The binder covered a mostly helical surface of a UBZ1-type domain-containing protein from Caligidae, where aromatic and aliphatic side chains lay among charged ones, with loop residues alongside. The structures and every effect on binding described here came from computation, not experiment.

Target sequence: MMSGSSRVRLESTRISLEEKCSAQEKRIEELEKENASLVHSRREVYEEVKDLHAGNIALRERNLKLGRELARLSKENIRLEKDLGSLESGEDWNAIKEELLLQRRLLYNRFLPFIKNSLPHLDRTCPMCEYNFSPSTTSQMEFEAHVIQHFPYENEEVFYDTGHSFSS

Starting binder sequence: SSFRDFIFRLFRLIDKILEVPDDKERFIRLLRQLYRLVERQARVAREEGDEEEEETLRDLARFIRRAIRRVERS

Predicted starting complex, target first:
């Protein structure tokens, strides 16, 4: 038969196992609650992603529609400008070329700093005529002078008309 | 860089137009190419917030469009 000491050890073991089972049941309940919360959060995120995707599709379709309308209006503008210009008829290619040459001089002065700063130091191929200069026969300064020769020099005392200035 | 390519292409195209012999169709074609190049860069300047560059290019575009119409009417 079991001794008093054996009975006490069996009772202690039984109590310890009951405490462990209770703790495990509590842990299962906690995990089940956490799982339910995560499932709910996942569903909410899925619905948000679905709504955002639908919104993105709608915006893409709107952008395409606006692009088509822009193209249509641009063609209409070109047509209307042609109709308005019919009353200003007159061909003078020399006058147009002279005005274009003036615009070229204004553009040169506007962009001169960028032109000078954008010339390559290693590849001495002229961006205007594509002639390749040998580094052994042509210095960087000589190459840059060649490129600038494609552009007329201006009298610095020339004043520009209203609406455009070289001011920074 | 894309701005460097624009600048030199701009001047090369202007030089081509200035050198065109008596060829109305080529003159108009080159003016249209110049217009498209300038308009594209004006949009870039607008997107970059460079108001002075945008205004300069818009003014040039208006001149080119008027020039095209003058040649087409003759």
């Amino acid at each position: 038969m079991m001794s008093g000491s054996s009975r006490v050890r069996l009772e202690s073991t039984r109590i310890s196992l009951e405490e462990k089972c209770s703790a495990q049941e509590k842990r299962i309940e906690e995990l089940e609650k956490e799982n339910a919360s995560l499932v709910h959060s996942r569903r909410e995120v899925y619905e948000e992603v679905k709504d955002l995707h639908a919104g993105n599709i709608a915006l893409r379709e709107r952008n395409l529609k606006l692009g088509r309308e822009l193209a249509r209006l641009s063609k209409e503008n070109i047509r209307l400008e042609k109709d308005l210009g019919s009353l200003e008829s007159g061909e003078d290619w020399n006058a147009i070329k002279e005005e274009l040459l003036l615009q070229r001089r204004l553009l040169y002065n506007r962009f001169l700093p960028f032109i000078k700063n954008s010339l390559p130091h290693l590849d001495r191929t002229c961006p205007m005529c594509e002639y390749n200069f040998s580094p052994s026969t042509t210095s960087q300064m000589e190459f840059e002078a060649h490129v600038i020769q494609h552009f007329p020099y201006e009298n610095e005392e020339v004043f520009y008309d209203t609406g455009h200035s070289f001011s920074s | 860089s894309s701005f460097r390519d624009f600048i030199f292409r701009l001047f090369r195209l202007i030089d081509k137009i200035l050198e065109v012999p008596d060829d109305k169709e080529r003159f108009i074609r080159l003016l249209r190419q110049l217009y498209r190049l300038v308009e594209r860069q004006a949009r870039v300047a607008r997107e970059e917030g460079d108001e002075e560059e945008e205004e300069t290019l818009r003014d040039l575009a208006r001149f080119i469009r008027r020039a095209i119409r003058r040649v087409e009417r003759s």

The binder had three helices. Helix 1 ran along the target from Phe114 to Lys97, helix 2 met Trp93, and helix 3 lay against the stretch from Ile96 to Arg110. This design served as the first lead.

## Variant 1: L10I and D22P

Compared with the current lead, the binder carrying L10I and D22P showed essentially no change in predicted affinity. Before and after, binder position 10 in helix 1 only grazed the target's Leu107, and loop position 22 only grazed Trp93. Such marginal contacts may explain the tolerance. Neither replacement was kept.

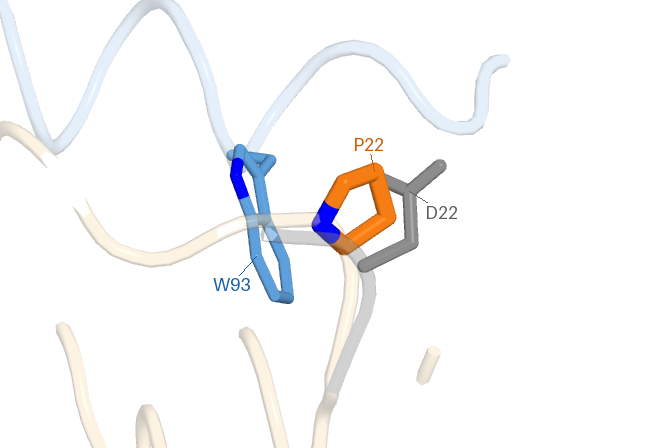
D22P near the target's Trp93, with the binders overlaid, the old side chain gray, the new one orange and target residues blue. In every panel, a dashed line is a polar contact in that particular model; only those that persist from model to model count as bonds in the text.

## Variant 2: F11M and V20I

With F11M and V20I, the binder was predicted to bind more loosely. The binder's Phe11 sat among the target's Arg104, Leu107, Tyr108, Ile115, Met128 and Phe151. Methionine lost Ile115, perhaps filling this pocket less well than a broad ring. Ile20 preserved the loop's backbone hydrogen bond to the target's Lys97, making position 11 the likelier cause.

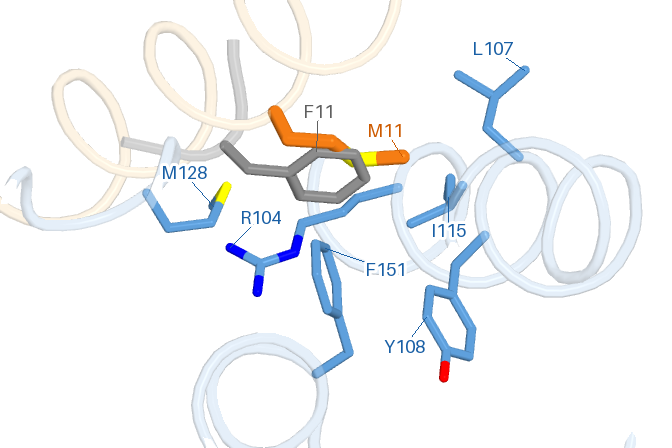
F11M among the target's Arg104, Leu107, Tyr108, Ile115, Met128 and Phe151.

## Variant 3: F3M and D22N

What F3M and D22N produced was roughly unaltered binding in the model. Near the start of helix 1, methionine retained Phe3's contact with the target's Phe114 but lost Phe111, suggesting that a ring was dispensable here. The binder's Asn22 stayed peripheral to Trp93. The lead stood.

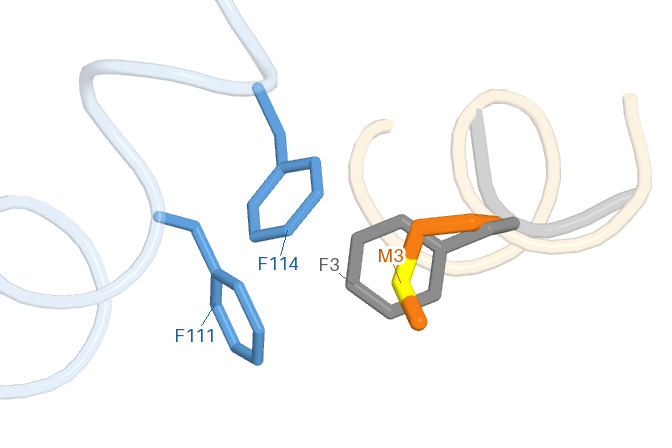
F3M overlaid beside the target's Phe111 and Phe114.

## Variant 4: I14S and D59E

Under I14S and D59E, the predicted interaction was largely unaffected. Like the isoleucine before it, the binder's Ser14 touched the target's Leu100 and Arg104. It also hydrogen-bonded to Arg104, possibly offsetting its smaller nonpolar surface. Position 59 in helix 3 made no lasting contact either way. Neither was adopted.

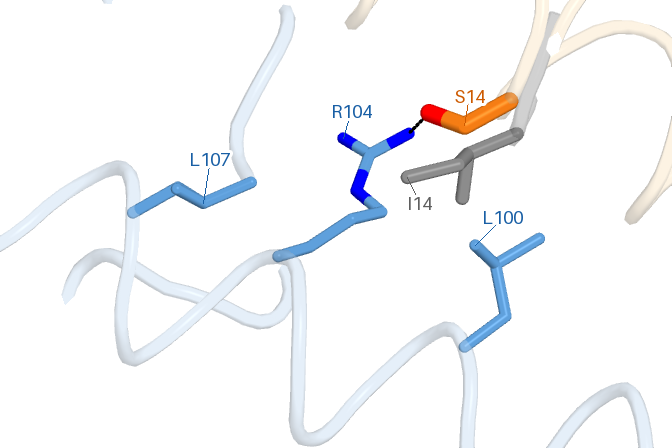
I14S with the target's Leu100, Arg104 and Leu107.

## Variant 5: I17E and S74K

The binder carrying I17E and S74K showed a large loss of predicted affinity, and could not be placed reliably on the target. Its Ile17 had rested against the target's Leu100, whereas terminal Ser74 had no stable contact. A charge beside that leucine was a plausible cause, though there was no dependable structure to check.

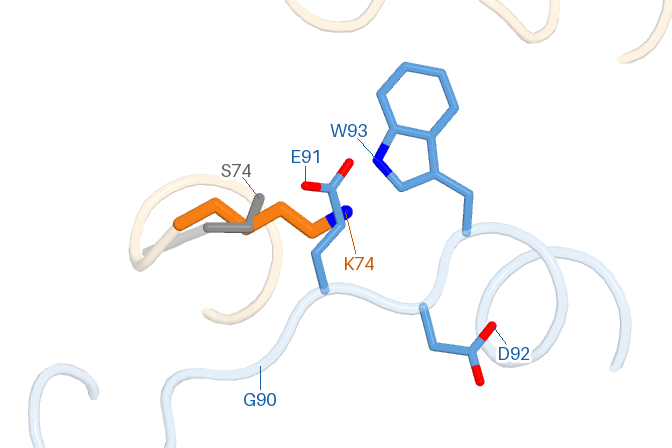
S74K overlaid on the earlier pose, near the target's Gly90, Glu91, Asp92 and Trp93.

## Variant 6: F3L and R69H

With F3L and R69H, predicted binding was much like the current lead's. Leucine at binder position 3 behaved as methionine had, holding the target's Phe114 and releasing Phe111. In helix 3, histidine gave up only Arg69's faint contact with the target's Glu81. The lead was unchanged.

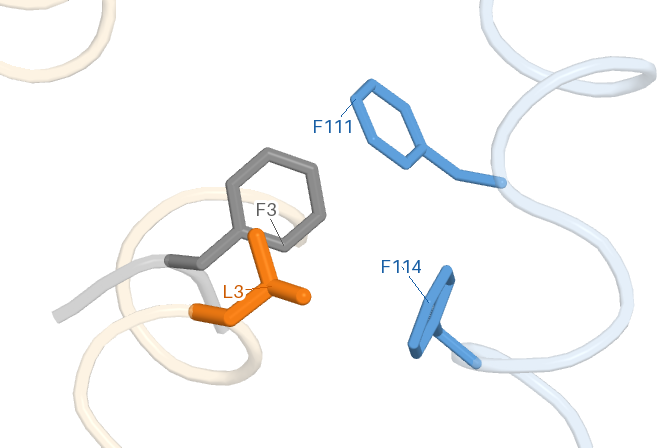
F3L beside the target's Phe111 and Phe114.

## Variant 7: E52D and F63R

Together, E52D and F63R left computed binding about the same. In helix 3, the shorter Asp52 lost the salt bridge to the target's Arg110. The binder's Arg63 gave up phenylalanine's contact with Leu100, kept Gln103 and paired with Glu99, so gains and losses may have cancelled. Neither was retained.

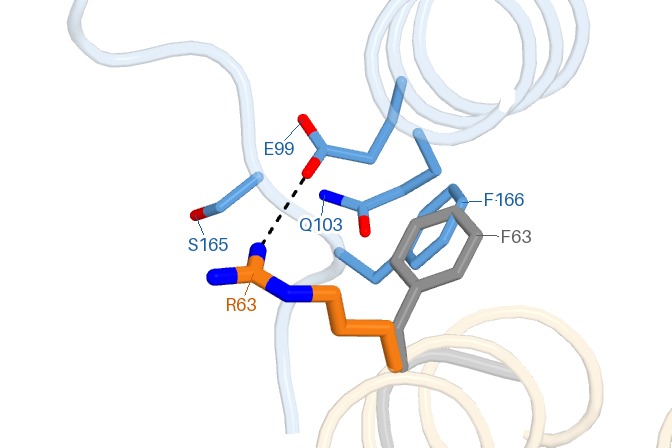
F63R overlaid near the target's Glu99 and Gln103.

## Variant 8: R4T and L60H

Under R4T and L60H, the predicted interaction was strongly favored. In helix 3, His60 preserved leucine's contacts with the target's Gln103 and Leu107 and added a hydrogen bond to Gln103. Histidine can offer both a flat face and polar nitrogens, which seemed to suit this mixed patch.

In helix 1, Thr4 still touched the target's Ser118 but lost arginine's hydrogen bond to its backbone, while the binder's Phe8 gained Val147. Neither replacement was tested alone, so the credit belonged to the pair. This became the current lead.

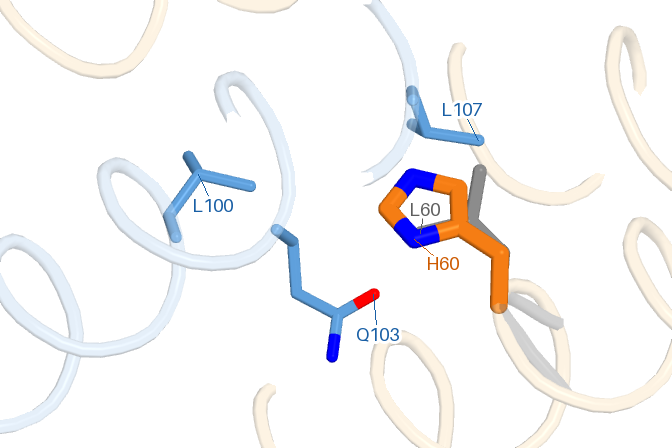
L60H overlaid beside the target's Leu100, Gln103 and Leu107.

## Variant 9: P21M and E53N

Against the new lead, the binder carrying P21M and E53N gained predicted affinity. Loop residue Met21 brushed the target's Lys97 as well as Trp93, and Asn53 in helix 3 brushed Phe111 and Phe114 as well as Arg110. These light contacts explained little.

The benefit may have been indirect, since the binder's Leu10 now lay against Phe111, Val20 met Trp93 and Arg70 formed a salt bridge with Asp92. Both replacements were carried forward.

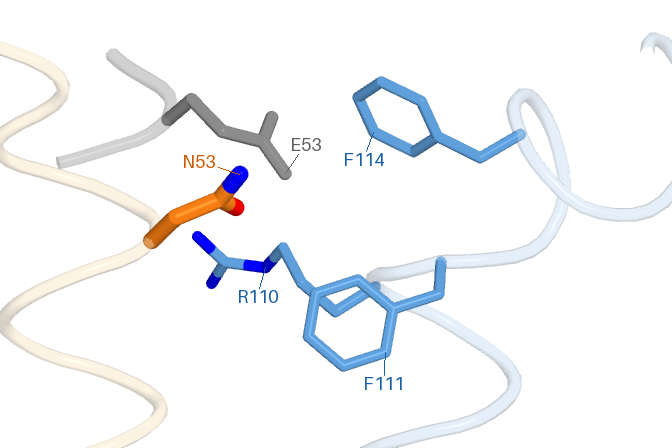
E53N near the target's Arg110, Phe111 and Phe114.

## Variant 10: D22Y and A67R

With D22Y and A67R, the binder was predicted to bind far more loosely, and no trustworthy complex emerged. Its small Ala67 in helix 3 had sat against the target's Ile96, where a long, charged arginine might not fit. Position 22 had tolerated proline and asparagine, but bulky tyrosine near Trp93 could also have contributed.

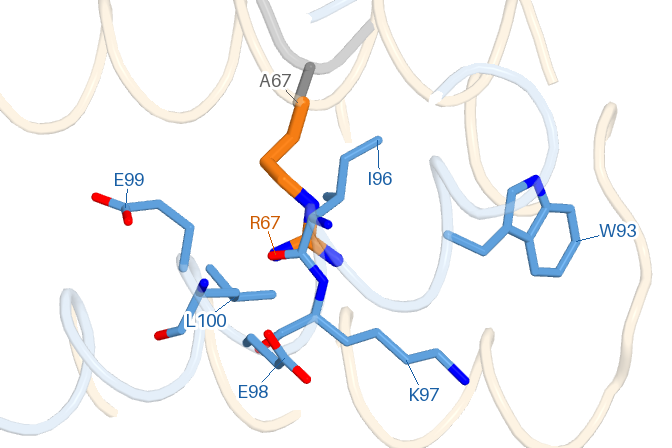
A67R overlaid on the earlier pose, near the target's Trp93, Ile96, Lys97 and Leu100.

## Variant 11: R12I and L57I

R12I and L57I produced much weaker predicted binding. The binder's Arg12 had hydrogen-bonded to the backbone of Pro127 in a target loop, which isoleucine's side chain could not do, although it still touched Met128. In helix 3, Ile57 largely lost leucine's contact with the target's Phe111. Either loss could have mattered.

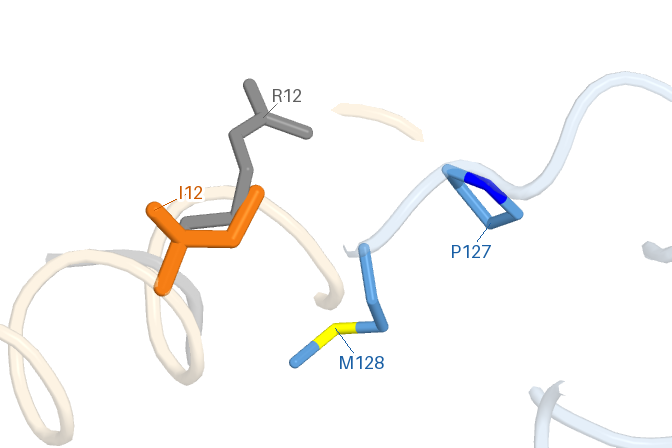
R12I beside the target's Pro127 and Met128.

## Variant 12: I17Y and L18E

Under I17Y and L18E, the modelled interaction was strongly disfavored. At the end of helix 1, Leu18 had nestled against the target's Lys97, Leu100 and Leu101, with a backbone hydrogen bond to Lys97. Glutamate held none of these, probably because its charge suited the leucines poorly. The binder's Tyr17 still reached Leu100.

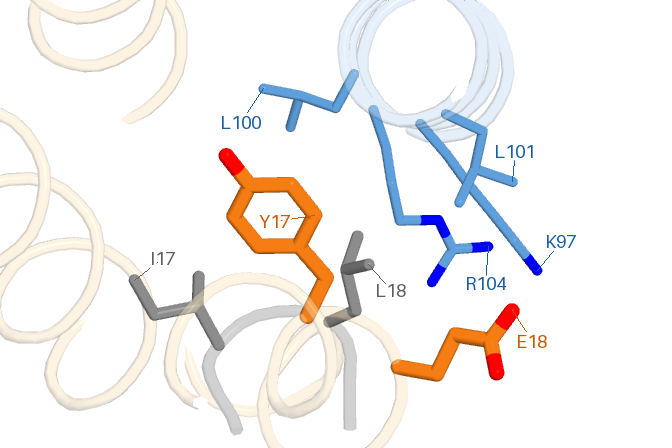
L18E and I17Y with the target's Lys97, Leu100, Leu101 and Arg104.

## Variant 13: F3Y and D15E

The binder carrying F3Y and D15E showed a loss of predicted affinity. Its Tyr3 retained the target's Phe111 and Phe114, and Glu15 retained aspartate's salt bridge to Arg104. Elsewhere, the binder's Leu10 lost Phe111 while Asn53 gained it. The contacts offered no clear explanation.

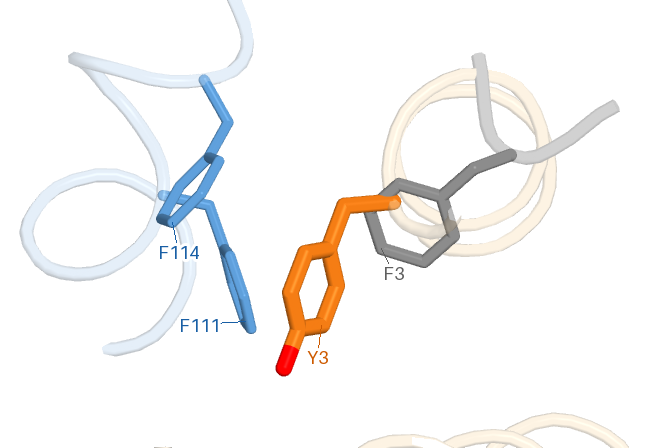
F3Y beside the target's Phe111 and Phe114.

## Variant 14: I7Q and R12H

With I7Q and R12H, predicted binding was far looser. The binder's Ile7 had fitted against the target's Phe111, Phe114 and Ile115. Glutamine lost Phe111 and hydrogen-bonded to Ser118, putting a polar group beside a greasy patch. The binder's His12 bonded to the backbone of Met128 instead of Pro127. The new bonds apparently did not make up for the losses.

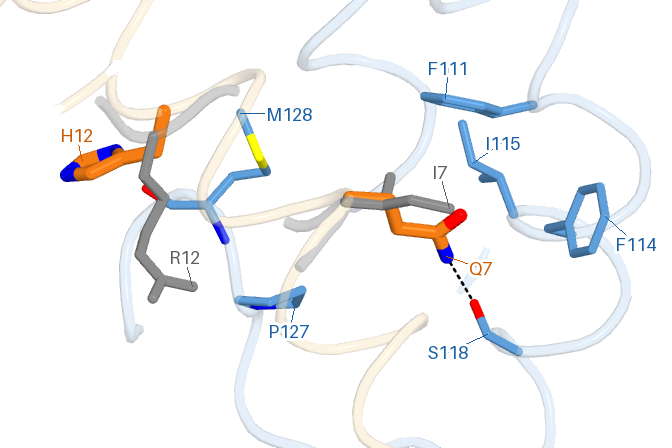
I7Q and R12H with the target's Phe111, Phe114, Ile115, Ser118, Pro127 and Met128.

## Variant 15: R12S and E52M

What R12S and E52M produced was weaker computed binding. The binder's Met52 lay more fully against the target's Arg110 than glutamate had, but short Ser12 lost the Pro127 bond and scarcely reached Met128. Every replacement of Arg12 had removed that bond and accompanied a decline, suggesting that its reach mattered, though none was tested alone.

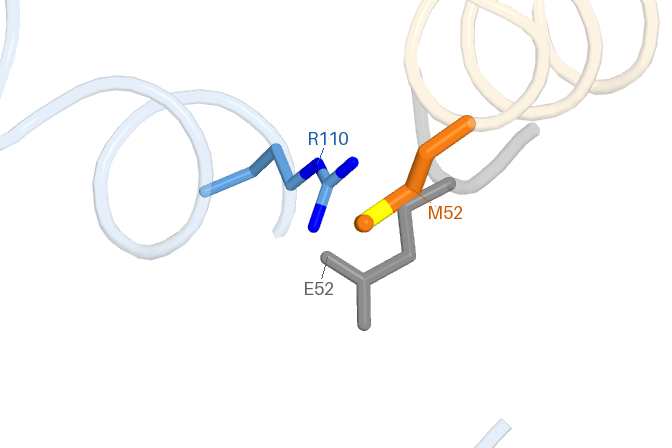
E52M beside the target's Arg110.

## Variant 16: D15L and F27L

Under D15L and F27L, the predicted interaction was heavily disfavored, and the binder sat in a different pose. Its Asp15 had paired with the target's Arg104, while Phe27 in helix 2 had covered Trp93, Ile96 and Lys97. Neither leucine made lasting contact. Removing a charge pair and a broad ring together may have unseated the binder.

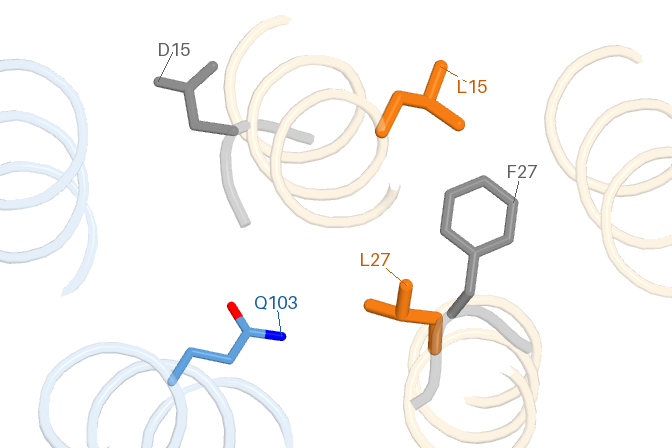
F27L and D15L overlaid, with the target's Gln103.

## Variant 17: L18S and R70D

The binder carrying L18S and R70D showed a steep drop in predicted affinity. Its Ser18 kept the backbone bond to the target's Lys97 but lost the nonpolar contacts there and with Leu100 and Leu101. In helix 3, Asp70 lost arginine's contact with Ile96 and its salt bridge to Asp92, which the reversed charge might repel.

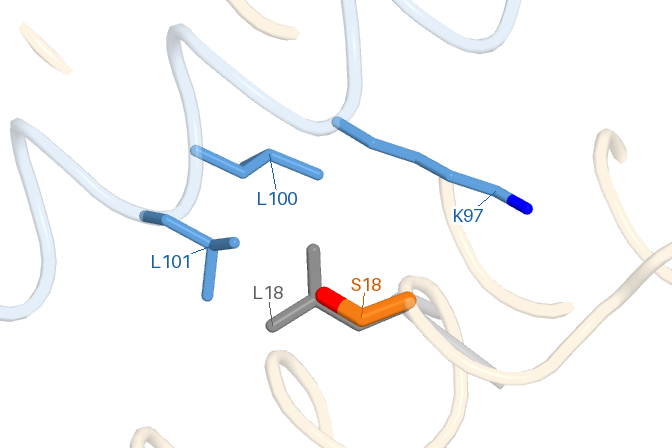
L18S beside the target's Lys97, Leu100 and Leu101.

## Variant 18: L10F and F63K

With L10F and F63K, the binder was predicted to bind much more loosely, and its pose shifted. Its larger Phe10 left the target's Phe111 for Gln103, Arg104 and Leu107. Lys63 lost Leu100 and only skimmed Glu99 and Gln103, without the salt bridge arginine had made. Crowding, uncompensated lost contact or both could have been responsible.

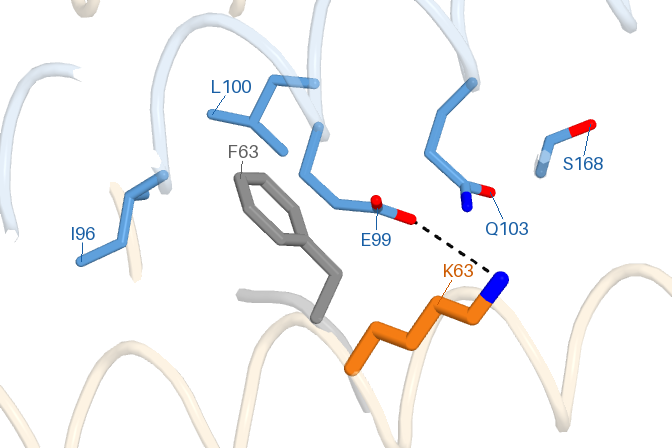
F63K near the target's Ile96, Glu99, Leu100 and Gln103.

## The resulting design

Variant 9 was the best overall, carrying R4T, P21M, E53N and L60H. Its interface was confidently modelled, and its predicted binding was far better than the starting binder's.

Final binder sequence: SSFTDFIFRLFRLIDKILEVMDDKERFIRLLRQLYRLVERQARVAREEGDEENEETLRDHARFIRRAIRRVERS

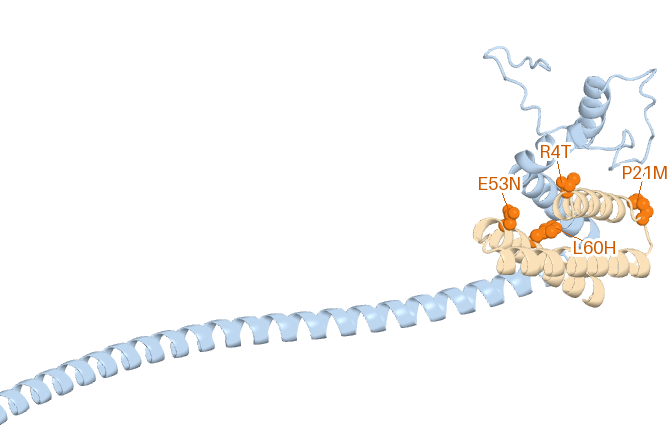
The final complex, with the target pale blue, the binder pale orange and the changed side chains as orange spheres.

## What the target wanted

Replacements always came in pairs, so preferences at single positions remained inferences. The predictions favored nonpolar side chains along binder helix 1: Ile7 against the target's Phe111, Phe114 and Ile115, aromatic Phe11 in the pocket by Tyr108, and Ile17 and Leu18 against Leu100. Binder Phe27 covered Trp93, Leu57 met Phe111, and small Ala67 fitted beside Ile96.

Around these, the predictions favored polar groups with matching partners: binder Arg12 for the Pro127 backbone, Asp15 for Arg104, His60 for Gln103 and Arg70 for Asp92. His60 had improved the design together with Thr4, as had Met21 together with Asn53. Binder position 3 tolerated methionine or leucine, 14 serine, and 63 arginine.

The models argued against charge at binder positions 17 and 18, polar side chains at 7 and 18, added bulk at 10 and 67, and giving up Arg12 or the charge pairs at 15 and 70.